# Mutating a helical minibinder against a TetR-family regulator

A glutamate stood at the entrance to a loop made almost entirely of glycine, the most unusual feature of this site on a TetR-family transcriptional regulator. The helices around it offered a 94-residue minibinder a mixture of nonpolar and charged side chains. All structures and outcomes described here were computed, and none was measured at the bench.

Target sequence: MVRQVRAVRTRRALVRAAAEVFAEDGYALASLPVISRRAGVSTGALHFHFPSKDLLAREVEAAATVSVQRLVVREGAGGGGLQLLVDVSRDLVAALAVDPVLRAGFELGGDPSRKSAEGPGRWWCEWVHALLREAQGAGELARGVSPEAAAVAVVASVAGFGRLASRHRVRSSSRLLEQFWALLLPGLAAPSRRPPVLPGPRAAGTDRTPR

Starting binder: GDDERARIRRALAILRAALQMVKNILARYRAGAGRDDAAYLREEVRERRREYARAMKAHAGVDVDVDDDDDDEAQLERAIEDLTALIERLERRL

A model of the two together, with the target as the first chain:
């Protein structure tokens, strides 16, 4: 076995195990011996890759930040900036349900025992704010809507739906998020030449969507 | 028109995220680039370059040739330059 391949698998196993333990116990109570046992590696191997718990947590946060950015990058052409936000929020809630690295990265940023300046939650918050400010400047937001208030609502709701999806095993979290958008978009989006796009099931055989 | 400008704004939001993603990958590559860690990052970097190439094709119609003969750091630096130039070009069309 090539030494580089073994080292890559060991480092990935440590990051995944750390994410699981951070998400289960929180940063302050997480222990490196528990993480090494979860990963199936020695405490010596853990210390070789990550000399401290903080460095391991920073790697979890960095990996999670790239994962959120990847969800945005995977979106294709179509619709406007608000539709992009809807699509990414759906994918993010779904990813939080199944990805312990993503969950832990978001939770590490909110842990009072840490002062993280760079994590997925901060990046997501800044990206949503920037997107909504751009939409306001382009006339895409309804009159009187604060892009800051809208951003807080979206960020808080995605965090809440992500927790519901992961901790309570609620299978309908994507449907609840769709219903959240159905409630929010009519008040958020400016009246346009087209009605707002509302996520949800469509009736079979009765839909006509003219061009 | 308004439809073209909306498409440009969506593309910019995606391309700006792609630029930050590539910068983050490069920073992780450099921070983990002790000799012992270089190989572990190579596979991660390759996957992220494919994601960058898809975004460039989807949102700007630009085919990015990912040449495996160049080292990963040089390719990431080139991607940053290309994304920056494309973003500036699209911003001028608004």
């Amino acid at each position: 076995m090539v030494r580089q391949v073994r080292a890559v698998r060991t480092r990935r196993a440590l990051v995944r195990a750390a994410a699981e333990v951070f998400a289960e116990d929180g940063y302050a109570l997480a222990s490196l011996p528990v993480i090494s046992r979860r990963a199936g590696v020695s405490t010596g191997a853990l210390h070789f890759h990550f000399p401290s718990k903080d460095l391991l947590a920073r790697e979890v946060e960095a990996a999670a930040t790239v994962s959120v950015q990847r969800l945005v990058v995977r979106e294709g052409a179509g619709g406007g900036g608000l539709q992009l936000l809807v699509d990414v929020s759906r994918d993010l809630v779904a990813a939080l349900a199944v990805d312990p690295v993503l969950r832990a990265g978001f939770e590490l940023g909110g842990d009072p025992s840490r002062k993280s300046a760079e994590g997925p939650g901060r990046w997501w918050c800044e990206w949503v704010h920037a997107l909504l400010r751009e939409a306001q400047g382009a006339g895409e937001l309804a009159r009187g809507v604060s892009p800051e208030a809208a951003a807080v609502a979206v960020v808080a709701s995605v965090a809440g739906f992500g927790r519901l999806a992961s901790r309570h095993r609620v299978r309908s979290s994507s449907r609840l998020l769709e219903q959240f958008w159905a409630l929010l978009l009519p008040g958020l989006a400016a009246p346009s030449r087209r009605p707002p796009v509302l996520p949800g099931p469509r009736a079979a055989g009765t839909d006509r969507t003219p061009r | 028109g308004d439809d073209e400008r909306a498409r440009i704004r969506r593309a910019l939001a995606i391309l700006r995220a792609a630029l930050q993603m590539v910068k983050n990958i490069l920073a992780r590559y450099r921070a983990g680039a002790g000799r012992d860690d270089a190989a572990y990052l190579r596979e991660e970097v390759r996957e992220r370059r494919r994601e960058y190439a898809r975004a460039m094709k989807a949102h700007a119609g630009v085919d990015v040739d990912v040449d495996d003969d160049d080292d990963d750091e040089a390719q990431l630096e080139r991607a940053i330059e290309d994304l920056t130039a494309l973003i500036e070009r699209l911003e001028r069309r608004l």

The binder's first helix ran from the target's A138, past the glycine-rich loop (E75 to G80) and V73, to E59. Its second helix returned from the target's Q4 and R11, past R70, to the same loop. Each mutant was compared with the parent sequence, meaning the best design up to that point. All mutations were in the binder.

## R9E

R9E made a far poorer predicted binder. In the parent sequence, this first-helix arginine rested against the target's A138, whereas the mutant could not be placed reliably on the target. The target's E134 and E140 lay nearby, so repulsion of the new negative charge was a plausible cause.

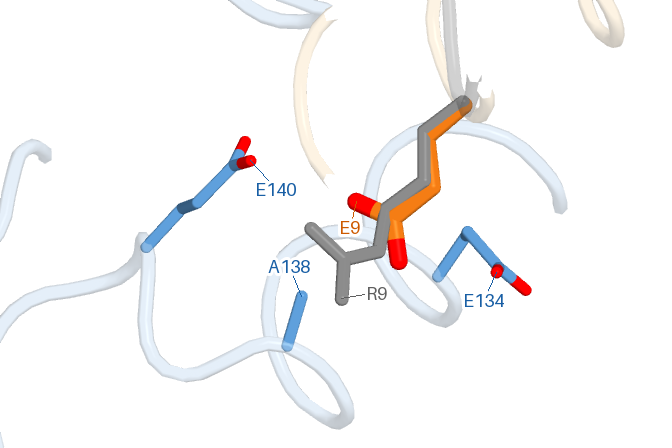
R9E is overlaid on the parent pose, with the old side chain in gray, the new one in orange and target residues E134, A138 and E140 in blue. The close-ups each come from a single predicted structure, whose polar contacts are dashed; the discussion ignores those that don't recur across predictions.

## R10K/Y40R/E44F

The calculation strongly disfavored R10K/Y40R/E44F. In the first helix, R10 had hydrogen-bonded to the backbone of the target's G76, G78 and G80 and paired with its D87. In the second, Y40 had touched the target's V8 and R11 and hydrogen-bonded to E59, while E44 had no lasting partner. No dependable binding mode emerged. Lysine cannot reproduce arginine's flat array of hydrogen-bond donors, but any of these mutations could have contributed.

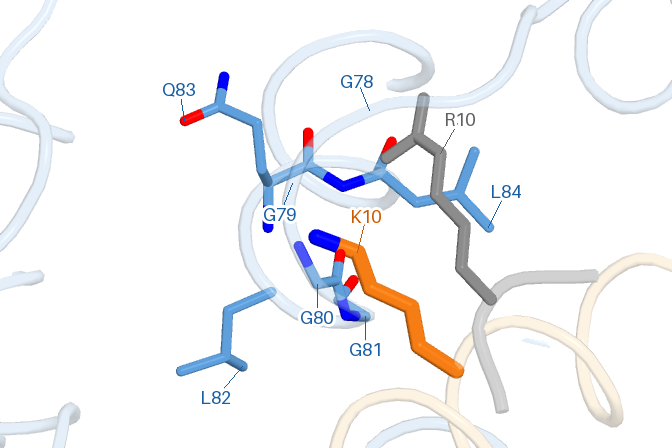
R10K is overlaid on the parent pose beside target residues G78 to L84.

## R9E/M21L/E43D

R9E/M21L/E43D ranked far lower, and its position on the target was uncertain. The first helix's M21 had lain among the target's V66, Q69, R70 and V73, and the second helix's E43 had only grazed the target's R12. Since R9E alone had produced a large predicted loss, this mutant revealed little about the other two mutations.

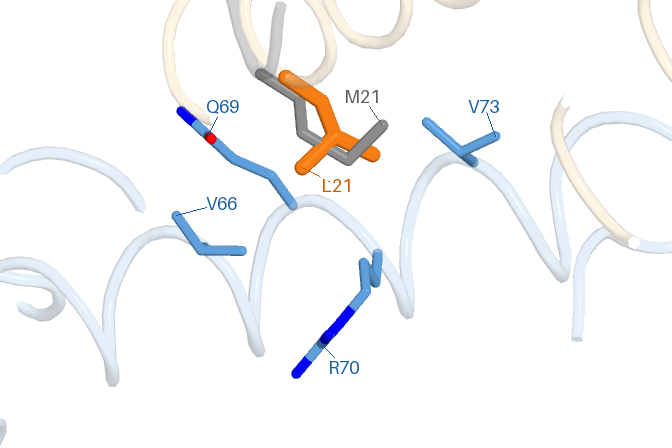
M21L is shown with target residues V66, Q69, R70 and V73.

## E43W

E43W left the ranking essentially unchanged and was not kept. Where glutamate had hardly reached the target's R12, tryptophan lay against both V8 and R12. However, the binder's Y40 lost its hydrogen bond to the target's E59, and its I25 lost contact with the target's V66. The added packing may have been offset by these losses.

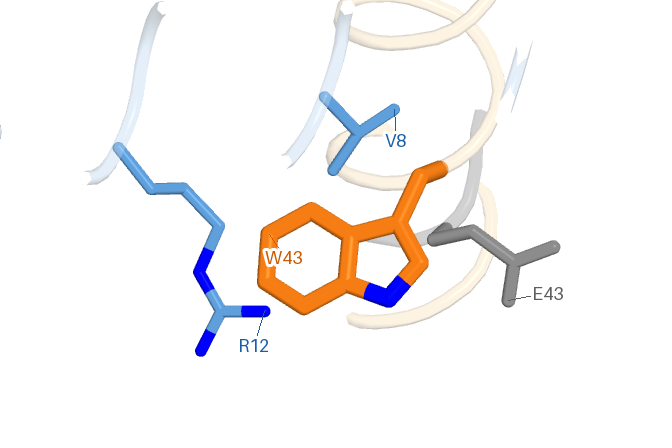
E43W is shown with target residues V8 and R12.

## D3E/E51I/H59L

D3E/E51I/H59L brought a large predicted loss and yielded no trustworthy complex. D3, at the start of the first helix, had made no regular contact. In the second helix, E51 had formed a salt bridge with the target's R70, and H59 had hydrogen-bonded to the target's backbone at E75. Hydrocarbon side chains can make neither interaction, which suggested an explanation without singling out either position.

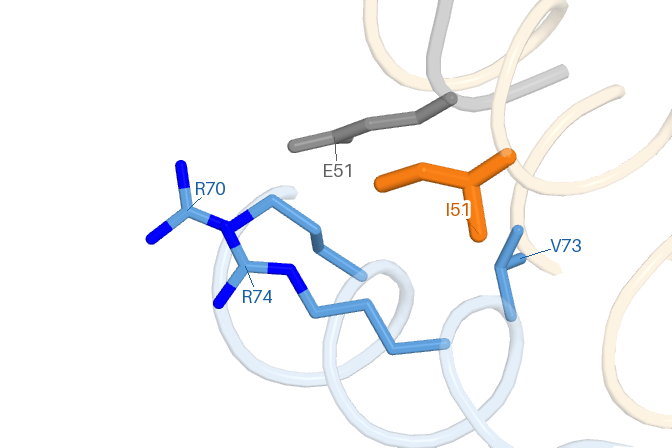
E51I is overlaid on the parent pose near target residues R70, V73 and R74.

## R9Y

R9Y made a far better predicted binder and became the parent sequence. Arginine had touched only the target's A138, whereas tyrosine fitted against G81, E134, A135 and A138. Nearby, the binder's R10 gained a salt bridge to the target's E75, and its A13 gained packing and a backbone hydrogen bond with the target's W127. The binder's I25 drew away from the target's V66.

The small glycine and alanine residues here probably left a shallow surface suited to a flat, neutral ring. Together with R9E, this result suggested that position 9 did not need a positive charge but tolerated a negative one poorly.

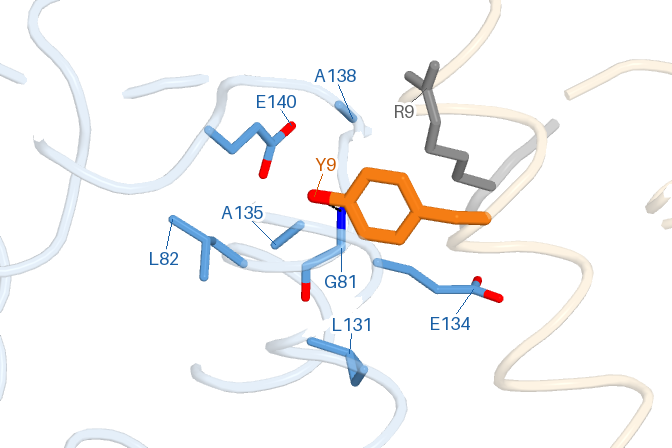
R9Y is shown with target residues including G81, E134, A135 and A138.

## R10Y/M21V/R48Q

R10Y/M21V/R48Q was greatly inferior by the score, with no well-defined placement. The mutations removed the arginine that held the target's loop, the methionine lying on the target's Q69 and V73, and a second-helix arginine pressed against the target's R70. Any relief of repulsion at position 48 was apparently outweighed, although the individual effects could not be separated.

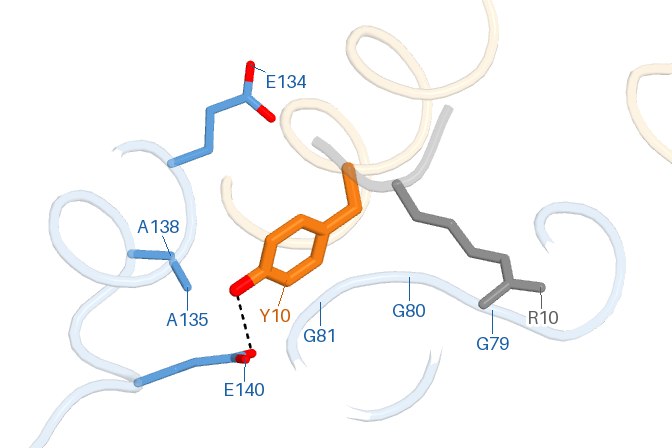
R10Y is shown with target residues G79 to G81, E134, A135, A138 and E140.

## R10Q

The single mutant R10Q ranked far below the parent sequence. Arginine had paired with the target's E75, hydrogen-bonded to the backbone of G76, G78 and G80, and leaned on L84. With glutamine, no convincing complex was found. A glycine-rich loop leaves its backbone carbonyls accessible, and the shorter, uncharged amide presumably could not engage both these and the glutamate as arginine had.

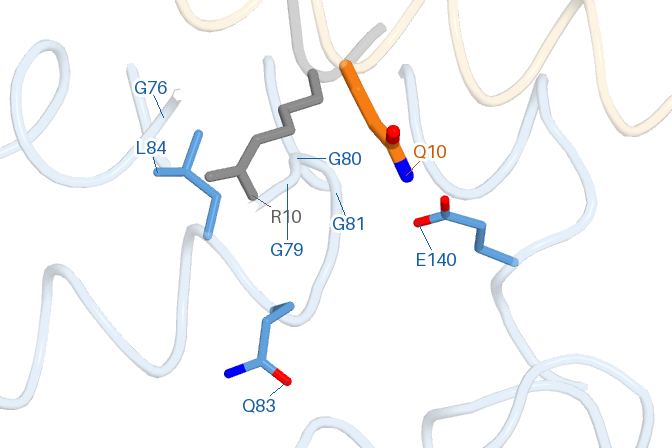
R10Q is shown with target residues including G76, G79, G80 and L84.

## A6V/I14W/L94P

A6V/I14W/L94P was disfavored by the calculation. In the first helix, V6 touched the target's E140 more firmly than alanine had. I14 had lain against the target's V73, E75 and L84, whereas W14 lay against V72, V73 and G76 and hydrogen-bonded to the valines' backbone. At the binder's C-terminus, proline gave up a marginal contact with the target's E134.

Meanwhile, the binder's R10 lost its salt bridge to the target's E75, its hydrogen bond to G80 and its packing with L84. Larger neighbors may have crowded it out of position.

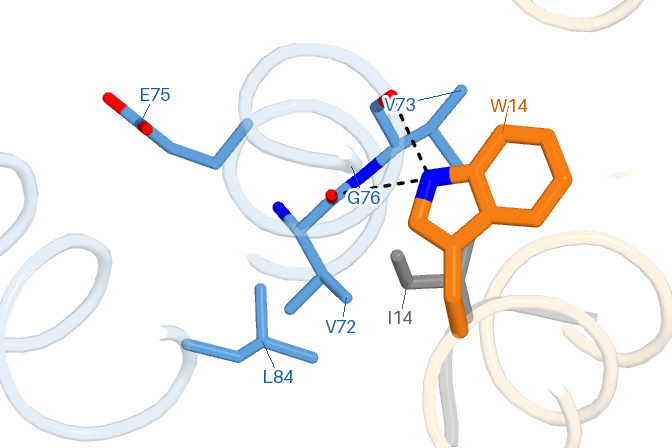
I14W is shown with target residues V72, V73, E75, G76 and L84.

## D36E

D36E ranked about level with the parent sequence, which was retained. This residue, in the loop joining the binder's first two helices, touched the target's F48 as either aspartate or glutamate. The extra methylene group preserved both charge and contact.

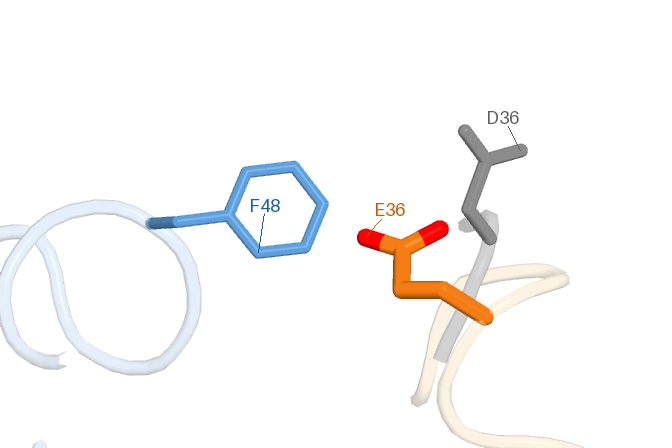
D36E is shown with target residue F48.

## A13V/E47A/R54E

A13V/E47A/R54E gave a predicted loss. In the first helix, V13 reached the target's L131 and E134 as well as W127, but lacked alanine's backbone hydrogen bond to that tryptophan. In the second, E47A removed a salt bridge to the target's R12, and R54E ended a contact with its R74. The binder's R10 and I14 also lost their interactions with the target's E75. Broader packing seemingly did not repay these losses, though no one mutation could be blamed.

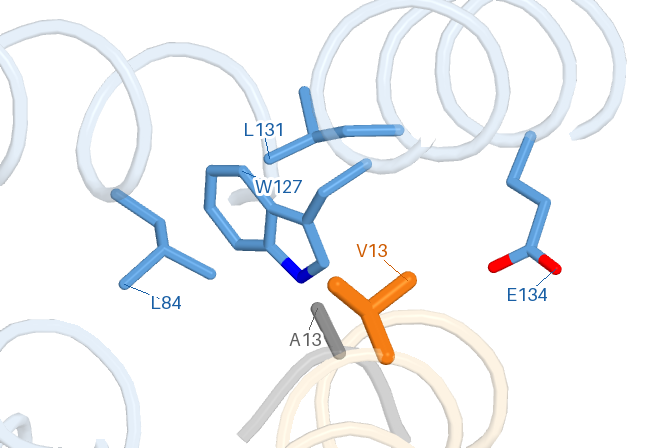
A13V is shown with target residues L84, W127, L131 and E134.

## A6Y/A18L/I25K

A6Y/A18L/I25K was a much poorer predicted binder, and its orientation remained unresolved. All three first-helix residues had only brushed the target: A6 at G79 to G81 and E140, A18 at V73, and I25 at V66. The alanine sites may have lacked room for larger groups, or lysine may have suited its nonpolar neighbor poorly, but these faint contacts did not settle the cause.

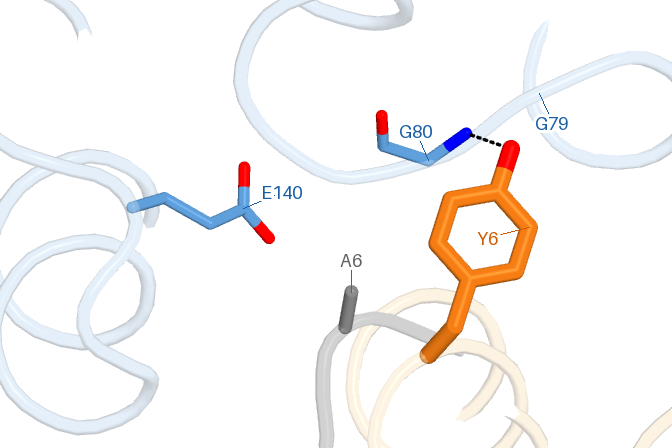
A6Y is shown with target residues G79, G80 and E140.

## E51D/A55V/A58R

E51D/A55V/A58R was favored by the calculation and was carried forward with R9Y. All three mutations lay in the second helix. D51 kept glutamate's packing and salt bridge with the target's R70. V55 settled against the target's V73, which alanine had scarcely reached, and R58 lay along the target's R74 in place of alanine's slight contact with A77.

The binder's R48 stopped packing against the target's R70, while its R54 moved near that same positive charge. Closer packing along the target helix was a reasonable explanation for the predicted gain, but the credit belonged to the set.

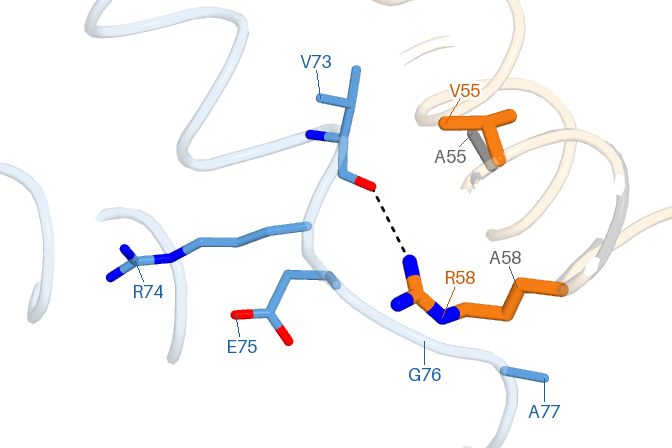
A58R and A55V are shown with target residues V73 to A77.

## D36E in the new parent sequence

Introduced into this background, D36E produced neither a clear predicted gain nor a loss, and aspartate stayed. Both side chains again rested on the target's F48, suggesting that this contact was insensitive to a small change in length.

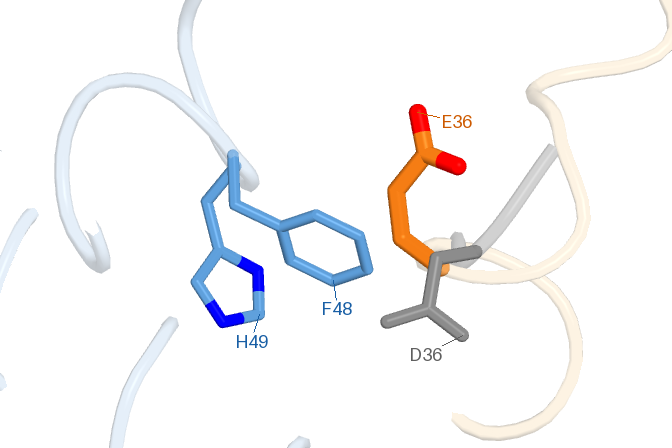
D36E is shown with target residues F48 and H49.

## D3E/R28Y/V55L

D3E/R28Y/V55L was inferior by the score. Position 3 still had no steady partner. Late in the first helix, R28 had formed a salt bridge with the target's E59 despite lying near its R11; tyrosine hydrogen-bonded to both but gave up the charge pairing. L55, although larger than valine, only skimmed the target's V73, which the binder's D51 now touched.

The binder's R10 and I14 lost their interactions with the target's E75, and its Y40 no longer rested on the target's R11. The missing ion pairs or a poorer fit at position 55 could have been responsible.

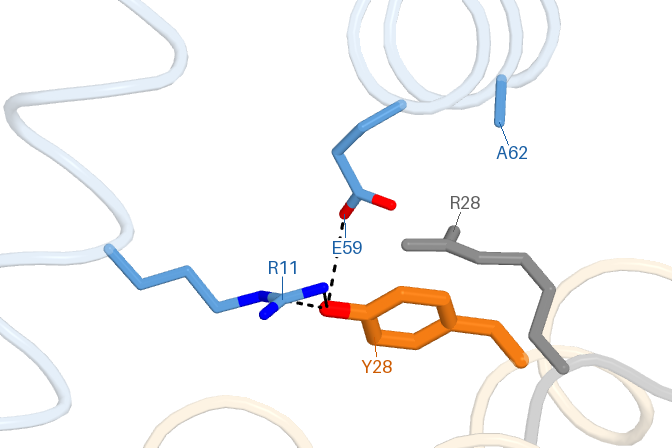
R28Y is shown with target residues R11, E59 and A62.

## M21E/A31S/Q75F

M21E/A31S/Q75F ranked much lower and had no reliable docked arrangement. Neither A31 in the binder's first helix nor Q75 in its third had made lasting contact, whereas M21 had covered the target's Q69 and V73. Placing a carboxylate against that partly nonpolar surface was the likeliest problem, although M21E was not tested alone.

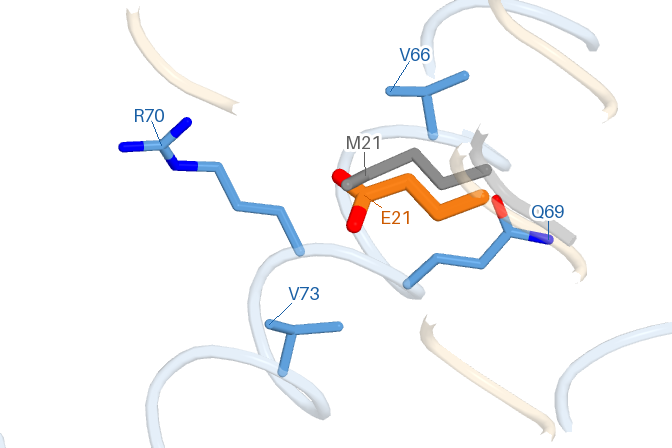
M21E is shown with target residues V66, Q69, R70 and V73.

## The final design: R9Y/E51D/A55V/A58R

The best design overall carried R9Y/E51D/A55V/A58R. It was a far better predicted binder than the starting sequence, and its interface was modelled with confidence.

Final binder: GDDERARIYRALAILRAALQMVKNILARYRAGAGRDDAAYLREEVRERRRDYARVMKRHAGVDVDVDDDDDDEAQLERAIEDLTALIERLERRL

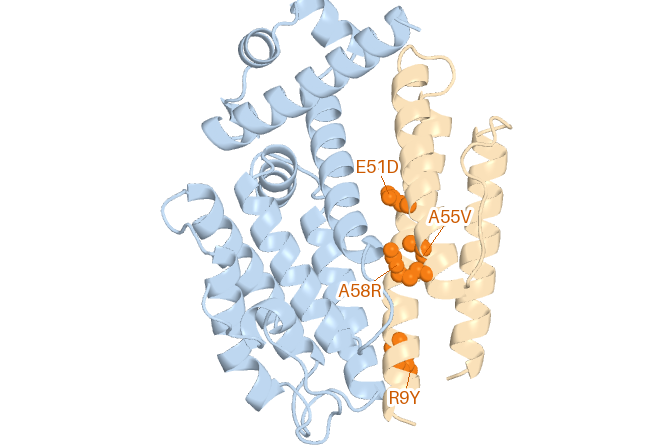
The final complex is shown with the target in pale blue, the binder in pale orange and the side chains of R9Y/E51D/A55V/A58R as orange spheres.

## What the predictions favored

The clearest preferences lay at binder positions 9 and 10. The predictions favored a neutral aromatic ring at 9, against the target's E134 and A138, and arginine at 10, engaging the target's E75 and the backbone of its glycine-rich loop. Glutamate at 9 and glutamine at 10 were each sufficient for a large predicted loss.

Evidence elsewhere came mostly from combined mutations and was less certain. Favored binders kept alanine at 13 beside the target's W127 and surrounded the target's V73 with the nonpolar I14, M21 and V55. They also had an acid at 51 facing the target's R70, a long arginine at 58 along its R74, and R28 and Y40 directed at its E59. Positions 36 and 43 accepted the single mutations tried without predicted benefit.

The calculations argued against negative charge at 9 or 21, against replacing R10, and against added bulk at 6, 13 and 14. Mutants that gained contacts while breaking the salt bridge between the binder's R10 and the target's E75 consistently ranked lower.